Changing a nanobody against a Clostridiaceae transcriptional regulator

The target is a helix-turn-helix transcriptional regulator from Clostridiaceae.

Target sequence: MQTDNKKIIGANIKKARKSKSMTQLEVAEKINISRNYLSDLENGRYAPSSEKLLLLAKCLELDVNKILKQIEM

Starting nanobody, numbered sequentially along the chain: QVQLVESGGGLVQAEGSLRLSCLVSGDPSGIYYIGWYRQAPGKQREFVARINITGNITYADSVRGRFTISKDNSKKTLYLQMGSLQPEDTAVYYCRLFGSSEYWGQGTQVTVSS

Here is the predicted structure of the unmutated complex.
């Protein structure tokens, strides 16, 4: 069952942000999105575009390949 | 509106080669993977090959070393070069875009005769 892909991506973003002791506002400003949108991404309400996922990965040092393996079907 | 149109299928003798194409029209968003799947008669659809947004490529074990996936972004086209074809490769081949959205093509028949 692969119904929670948005939540998987969001959880990885949130974990990485907290591990770097950054606020949602700080991250959102760095990648030019609203704080509310970042909150929605972290809570799995929306999935990021490929562009935003790559920007978040650069900002937060996410391993995109590892995340994407978790959601592949 | 996004459409995926496969082409290049056909009848080929064993040990032969084919090149499949998938033309992507429209402006798909939220795509993390592009790839190929296939479905043989009476079997479930199975993964063949994919490329992710970082450029990482994965193949099913049954096709590794024989098939090559590639893309040409300027032509909005995904390719599957199939070599050393065997009768068990006979299937309908589908292209797929997947991520926060999902799109499938209509499929193209590949038939490998002995």
């Amino acid at each position: 069952m692969q119904t929670d892909n948005k939540k998987i991506i969001g959880a990885n973003i949130k974990k990485a942000r907290k591990s770097k002791s950054m606020t949602q506002l700080e991250v959102a400003e760095k990648i030019n999105i609203s704080r509310n949108y970042l909150s929605d991404l972290e809570n799995g309400r929306y999935a990021p575009s490929s562009e935003k996922l790559l920007l978040l990965a650069k900002c937060l040092e996410l391993d995109v390949n590892k995340i994407l393996k978790q959601i592949e079907m | 509106q996004v459409q995926l149109v496969e082409s290049g299928g056909g009848l080929v003798q064993a040990e032969g080669s084919l090149r499949l194409s998938c033309l992507v029209s429209g402006d798909p968003s939220g795509i993390y993977y592009i790839g190929w799947y296939r479905q043989a008669p009476g079997k479930q659809r199975e993964f063949v090959a994919r490329i992710n947004i970082t450029g990482n490529i994965t193949y099913a074990d049954s096709v590794r070393g024989r098939f090559t996936i590639s893309k040409d972004n300027s032509k909005k086209t995904l390719y599957l070069q199939m070599g050393s074809l065997q009768p068990e490769d006979t299937a309908v081949y589908y292209c797929r875009l997947f991520g926060s959205s999902e799109y499938w093509g209509q499929g193209t028949q590949v038939t490998v005769s002995s």

All structures and binding outcomes here are computed predictions, not laboratory measurements.

Design 1. The nanobody receives Ile31Leu/Tyr32Ile/Tyr33Lys/Ile53Arg. In CDR1, Ile31 grazes target Ser50, Tyr32 nestles among target Ile9, Ser50, Leu53, Leu68 and Ile71, and Tyr33 contacts target Leu68 and Glu72. Ile53, in CDR2, meets target Ser50, Leu54, Val64 and Leu68. The result is a far poorer predicted binder than the start, with no reliable pose. Losing two rings and pushing charge into a greasy patch are plausible causes.

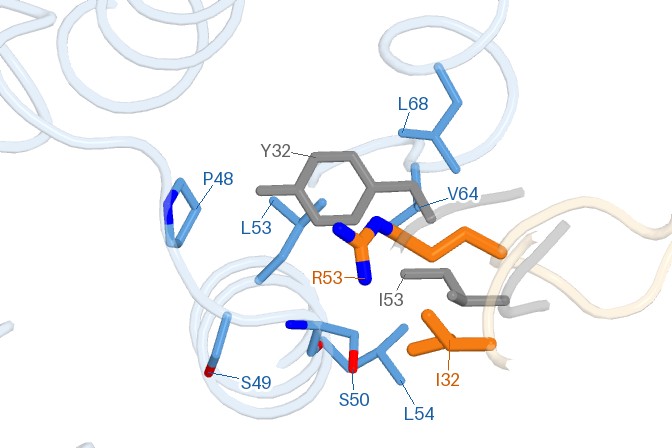
Ile53Arg and Tyr32Ile, overlaid on the earlier pose near target Leu53, Leu54 and Leu68, with old side chains gray, new ones orange and target residues blue. Only one of the repeated predictions is pictured each time, with dashes for its possible hydrogen bonds; the text follows the consensus of the predictions, so the two can differ.

Design 2. Ile53Leu/Ile57Thr alters two CDR2 residues, the first lying against target Leu54, Val64 and Leu68, the second making no lasting contact. The modelled interface deteriorates sharply, and the nanobody's placement becomes uncertain. The contacts do not explain so large an effect from such mild changes.

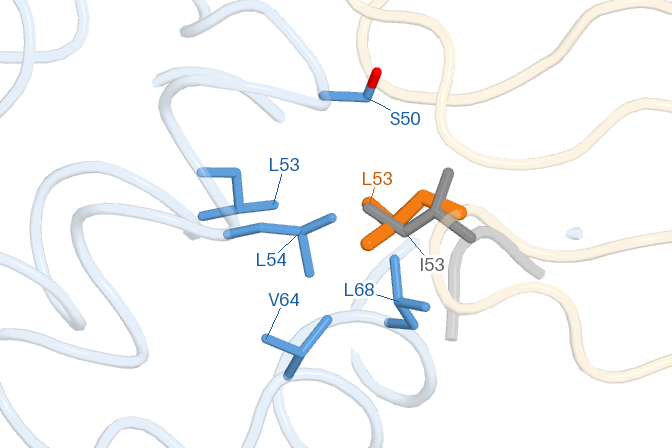
Ile53Leu beside target Leu54, Val64 and Leu68.

Design 3. In Tyr32Ile/Asn56Val, the outgoing tyrosine both covers the target's hydrophobic patch and hydrogen-bonds to the backbone of target Pro48, while Asn56 only brushes target Asn65. This design is expected to be a much weaker binder. No convincing pose emerges, perhaps because isoleucine has neither the ring's reach nor its hydroxyl.

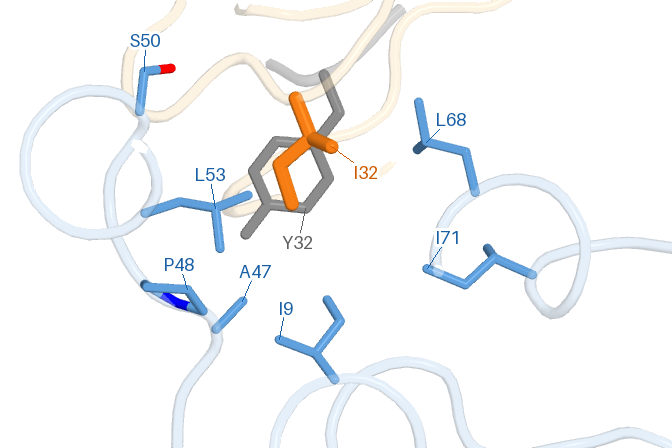
Tyr32Ile among target Ile9, Pro48, Leu53 and Ile71.

Design 4. Tyr32Leu/Tyr33Phe/Arg50Leu/Phe98Lys changes the same tyrosine and three residues around target Glu72: Tyr33 hydrogen-bonds to it, Arg50 forms a salt bridge with it, and Phe98, in CDR3, rests against it and target Met73. The set is predicted to impair binding severely, and the model cannot settle on a complex. Stripping several polar anchors at once is a likely reason. The start remains the running best.

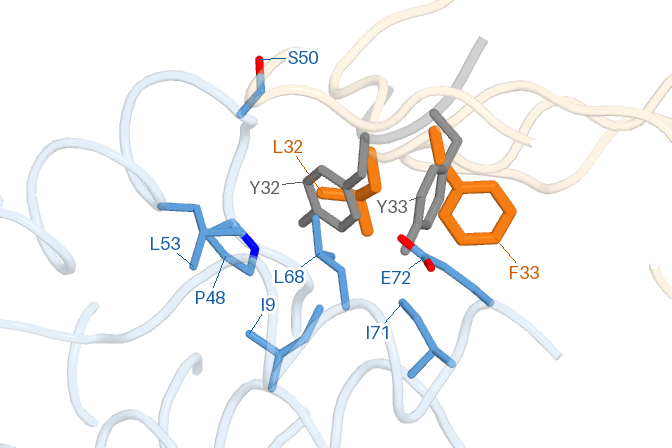
Tyr32Leu and Tyr33Phe near target Pro48, Leu68 and Glu72.

Design 5. The changes are Gly30Asn/Tyr33Ser/Ile53Leu/Thr54Ile. Gly30 has no stable contact, Tyr33 hydrogen-bonds to target Glu72 and the Leu68 backbone, Ile53 lies on the hydrophobic patch, and Thr54 touches target Val64 and hydrogen-bonds to target Asn65. The modelled interface improves, and all four enter the running best. Asn30 now meets target Ser49 and hydrogen-bonds to the Ser50 backbone, while Ser33 keeps a bond to target Glu72. The nanobody's Leu53 touches target Ser50 and Leu54, and its Ile54 touches target Val64. The added CDR1 anchor may help, though no change is isolated. Ile53Leu also appeared in design 2, so its surroundings seem to matter.

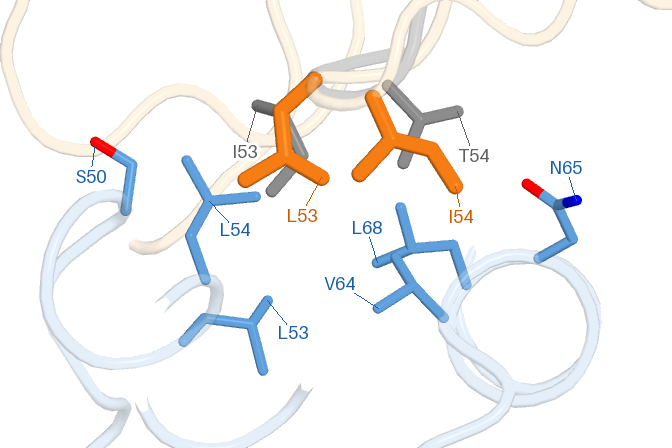
Ile53Leu and Thr54Ile facing target Leu54, Val64 and Asn65.

Design 6. Ile54Thr/Ser100Arg restores threonine where isoleucine touches target Val64, and replaces a CDR3 serine whose backbone hydrogen-bonds to that of target Met1. By the model, this design is far less likely to bind than the running best, and its pose is unresolved. Since the start accommodates Thr54, suspicion leans toward the long, charged arginine.

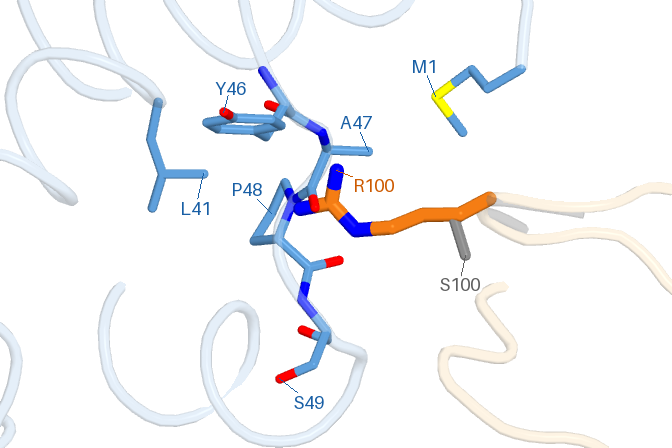
Ser100Arg, overlaid on the earlier pose near target Met1, Tyr46 and Ala47.

Design 7. Ser33Ile/Arg50Ile/Phe98Leu/Ser100Asp removes the hydrogen bond and salt bridge that Ser33 and Arg50 make with target Glu72. It also replaces Phe98, which lies against target Ile71 and Glu72, and Ser100, the partner of target Met1. A much weaker binder is expected. Ile33 and Ile50 still touch the target glutamate, Leu98 retains only target Ile71, and Asp100 loses contact. Surrounding a carboxylate with hydrocarbon probably leaves its charge poorly satisfied.

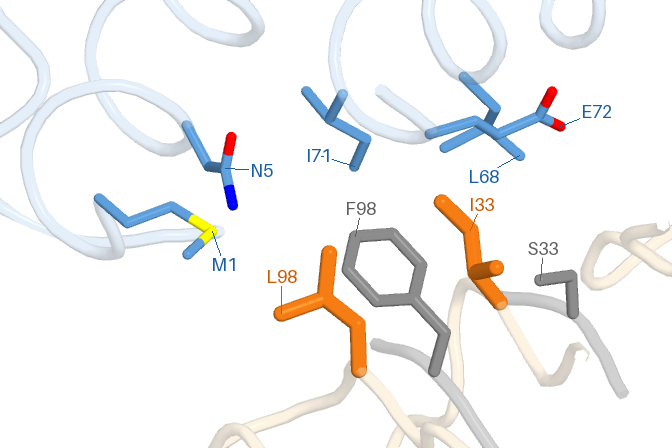
Phe98Leu and Ser33Ile near target Leu68, Ile71 and Glu72.

Design 8. Ile31Val/Leu53Gly shortens a residue that skims target Ser50 and removes the side chain that meets target Ser50 and Leu54. The pair is predicted to impair binding greatly. No dependable pose is found, plausibly because glycine leaves a gap over the hydrophobic surface and loosens CDR2.

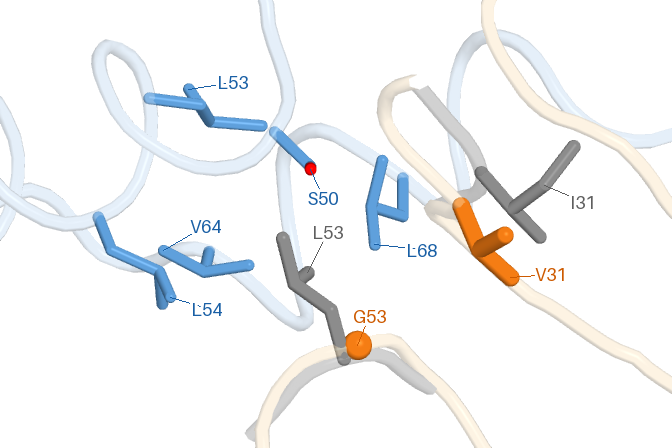
Leu53Gly and Ile31Val, overlaid on the earlier pose near target Ser50, Leu54 and Val64.

Design 9. Ser33Glu/Asn56Asp/Phe98Glu/Gly99Arg introduces four charges. Ser33 and Phe98 both contact target Glu72, Asn56 leans on target Asn65, and Gly99 grazes target Met1. This is a far poorer predicted binder, which the model cannot place with confidence. The two new glutamates would probably repel target Glu72.

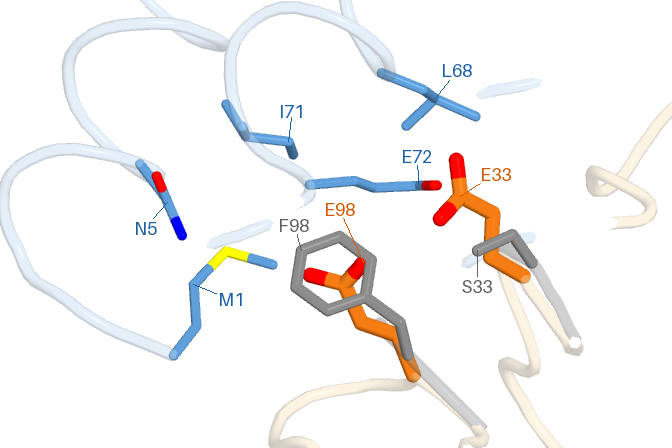
Phe98Glu and Ser33Glu, overlaid on the earlier pose near target Ile71 and Glu72.

Design 10. Arg50Leu/Phe98His replaces the salt-bridge partner of target Glu72 and the ring lying against target Ile71 and Glu72. The modelled interface deteriorates markedly. Leu50 still touches the glutamate, His98 hydrogen-bonds to it, and the nanobody's Arg96 takes over the salt bridge. However, Tyr32 and Ser100 lose target Met1, and the nanobody's Leu53 loses target Ser50. Replacement bonds apparently do not make up for the original arrangement.

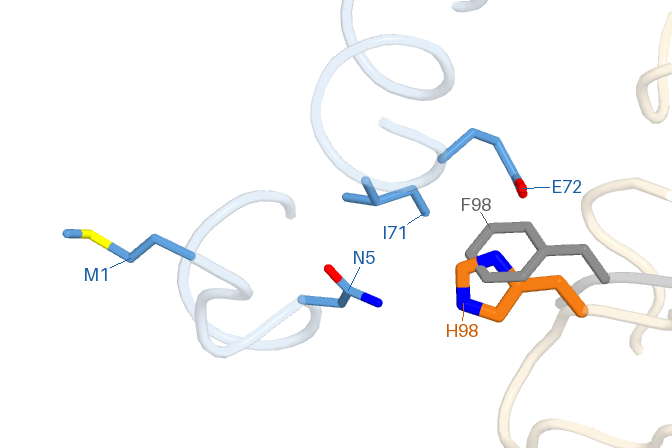
Phe98His beside target Ile71 and Glu72.

Design 11. With Tyr32Arg/Gly99Ala, the ring contacting target Met1, Ser50, Leu53 and Leu68 becomes a charged chain, and the glycine near target Met1 gains a methyl group. The design is much less likely to bind, by the model, and has no trustworthy pose. Arginine probably suits the leucine-lined site poorly, although alanine could also strain CDR3.

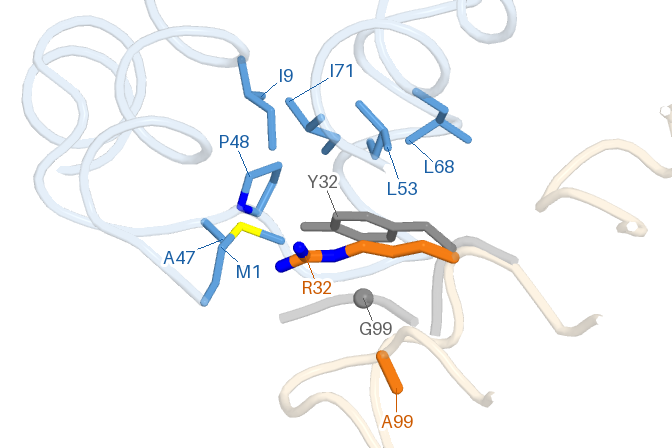
Tyr32Arg and Gly99Ala, overlaid on the earlier pose near target Met1, Leu53 and Leu68.

Design 12. Asn52Met/Leu53Asn/Arg96Tyr/Gly99Ile spans two loops. Asn52 hydrogen-bonds to target Asn65 and touches target Leu68, the nanobody's Leu53 meets target Ser50 and Leu54, Arg96 skims target Glu72 and Met73, and Gly99 skims target Met1. The outcome is a far poorer predicted binder with an undefined pose. Swapping the polar and nonpolar roles in CDR2 may mismatch both positions.

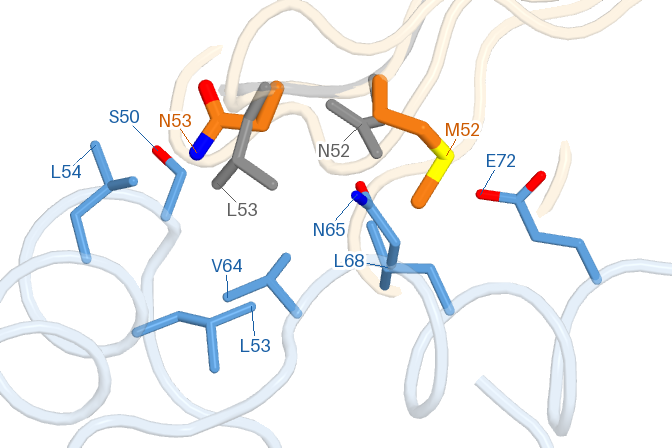
Asn52Met and Leu53Asn, overlaid on the earlier pose near target Leu54, Asn65 and Leu68.

Design 13. Ile31Val/Ser100Leu changes a residue with only a glancing contact to target Ser50, along with the serine whose backbone bonds to target Met1. This design is expected to be a stronger binder, and it becomes the running best. Val31 stays marginal, whereas Leu100 settles against target Ala47. That new nonpolar contact is the likelier source of the gain. The tolerance of Val31 also points toward glycine as the trouble in design 8.

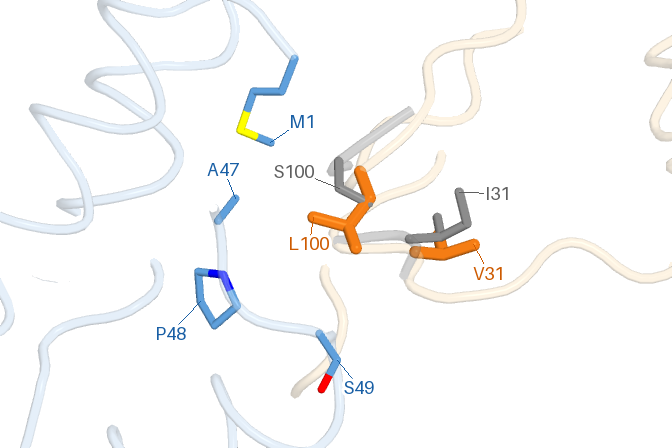
Ser100Leu and Ile31Val with target Met1, Ala47, Pro48 and Ser49.

Design 14. Next comes Asn30Ser/Asn56Asp/Gly99Ser/Leu100Pro. Asn30 contacts target Ser49 and the Ser50 backbone, Asn56 touches target Asn65, Gly99 brushes target Met1, and Leu100 lies against target Ala47. Together these changes are predicted to impair binding substantially. Ser30 hydrogen-bonds to target Ser50 and Pro100 retains target Ala47, while Asp56 and Ser99 make little or no contact. These modest shifts hardly explain the drop, though losing glycine and adding proline may restrict CDR3.

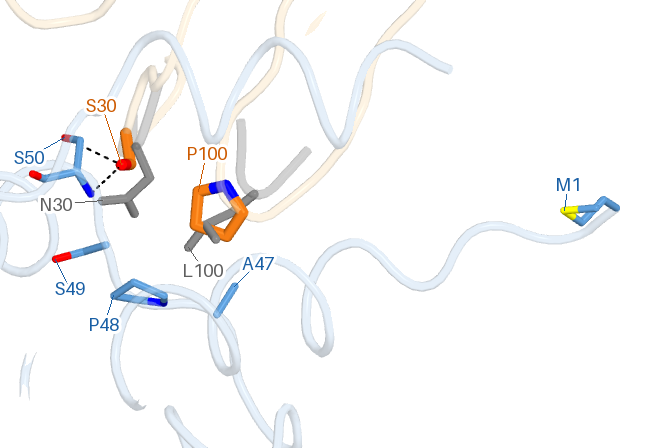
Leu100Pro and Asn30Ser near target Ala47, Ser49 and Ser50.

Design 15. Asn30Asp/Leu100Ser exchanges the amide bonded to the backbone of target Ser50 for a carboxylate, and the leucine on target Ala47 for the original serine. A weaker binder is expected. Asp30 still touches target Ser49 but loses the hydrogen bond, and Ser100 trades target Ala47 for the backbone bond to target Met1. Either loss could account for the decline.

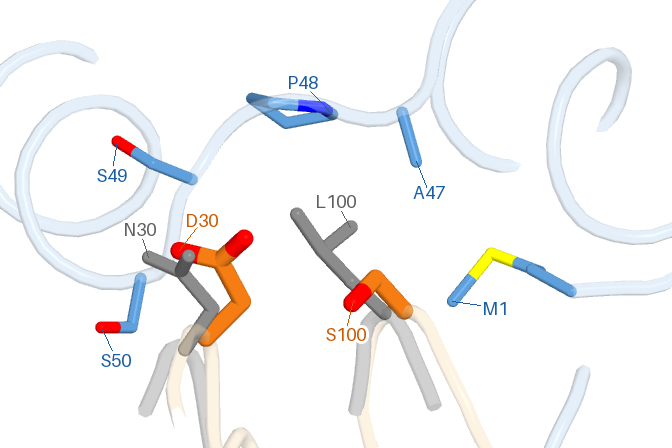
Asn30Asp and Leu100Ser near target Met1, Ala47 and Ser50.

Design 16. Asn56Asp/Ile57Thr acts at the edge of CDR2, where Asn56 touches target Asn65 and Ile57 has no persistent partner. The pair is predicted to improve binding and joins the running best. Asp56 only grazes target Asn65, and Thr57 stays clear. Elsewhere, framework Tyr37 gains a hydrogen bond to target Glu72, Arg50 reaches target Leu68, and Asn52 shifts from target Leu68 to Val64. The benefit therefore seems indirect and dependent on context, since each change appeared earlier in a poorer design.

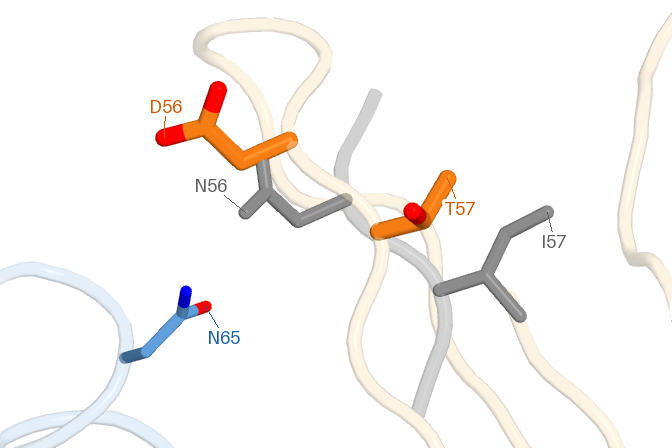
Asn56Asp and Ile57Thr with target Asn65.

Design 17. Tyr32His/Gly99Lys replaces the tyrosine that bonds to the backbone of target Pro48 amid target Leu53, Leu68 and Ile71, plus the glycine skimming target Met1. The modelled interface deteriorates badly, leaving no credible pose. Histidine may be too short and polar for this site, and lysine may crowd the loop.

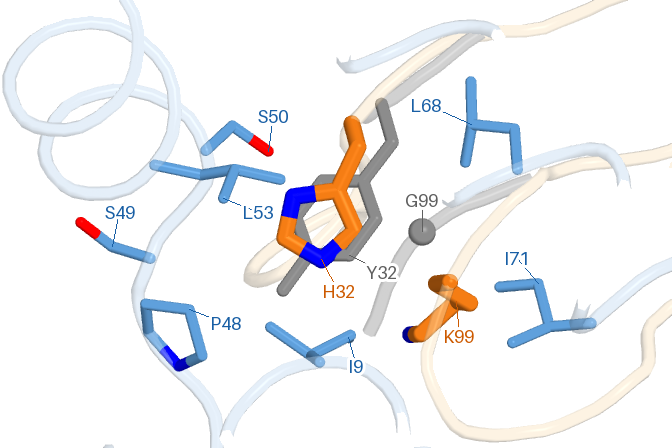
Tyr32His and Gly99Lys, overlaid on the earlier pose near target Pro48, Leu53 and Ile71.

Design 16 is the best overall, a far better predicted binder than the start, with a confidently modelled interface. It carries Gly30Asn/Ile31Val/Tyr33Ser/Ile53Leu/Thr54Ile/Asn56Asp/Ile57Thr/Ser100Leu.

Final sequence: QVQLVESGGGLVQAEGSLRLSCLVSGDPSNVYSIGWYRQAPGKQREFVARINLIGDTTYADSVRGRFTISKDNSKKTLYLQMGSLQPEDTAVYYCRLFGLSEYWGQGTQVTVSS

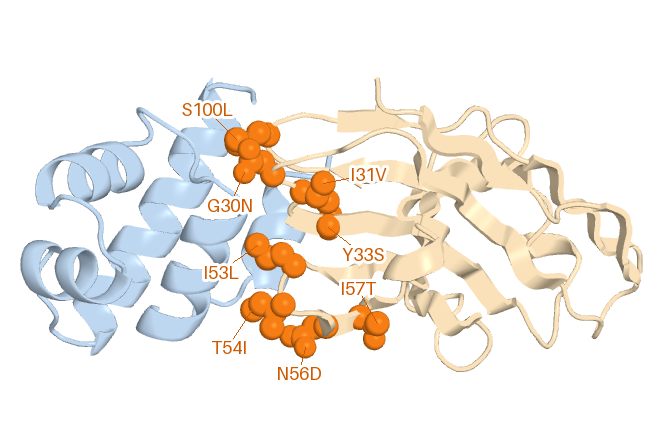
The final complex, with the target pale blue, the nanobody pale orange and side chains that differ from the start as orange spheres.

The predictions favor a nanobody that covers the target's hydrophobic helical surface and satisfies the polar groups around it. Tyr32 sits centrally, against target Leu53, Leu68 and Ile71, and bonds to the backbone of target Pro48. Aliphatic side chains at nanobody positions 53 and 54 cover target Leu54 and Val64, while Phe98 lies along target Leu68, Ile71 and Glu72. Target Glu72 is best met by positive charge and hydrogen-bond donors, here Arg50, Ser33 and Tyr37, with Arg96 bonding to its backbone. At the rim, Asn30 bonds to the backbone of target Ser50, and Asn52 and Thr58 bond to target Asn65. Leu100 combines contact with target Ala47 and a backbone bond to target Met1.

The predictions disfavor replacing the nanobody's Tyr32, Arg50, Phe98 or Gly99, putting glycine or a polar side chain at its position 53, and crowding target Glu72 with acidic or purely greasy groups. Each of these was tried only alongside other changes, so they are patterns rather than isolated effects.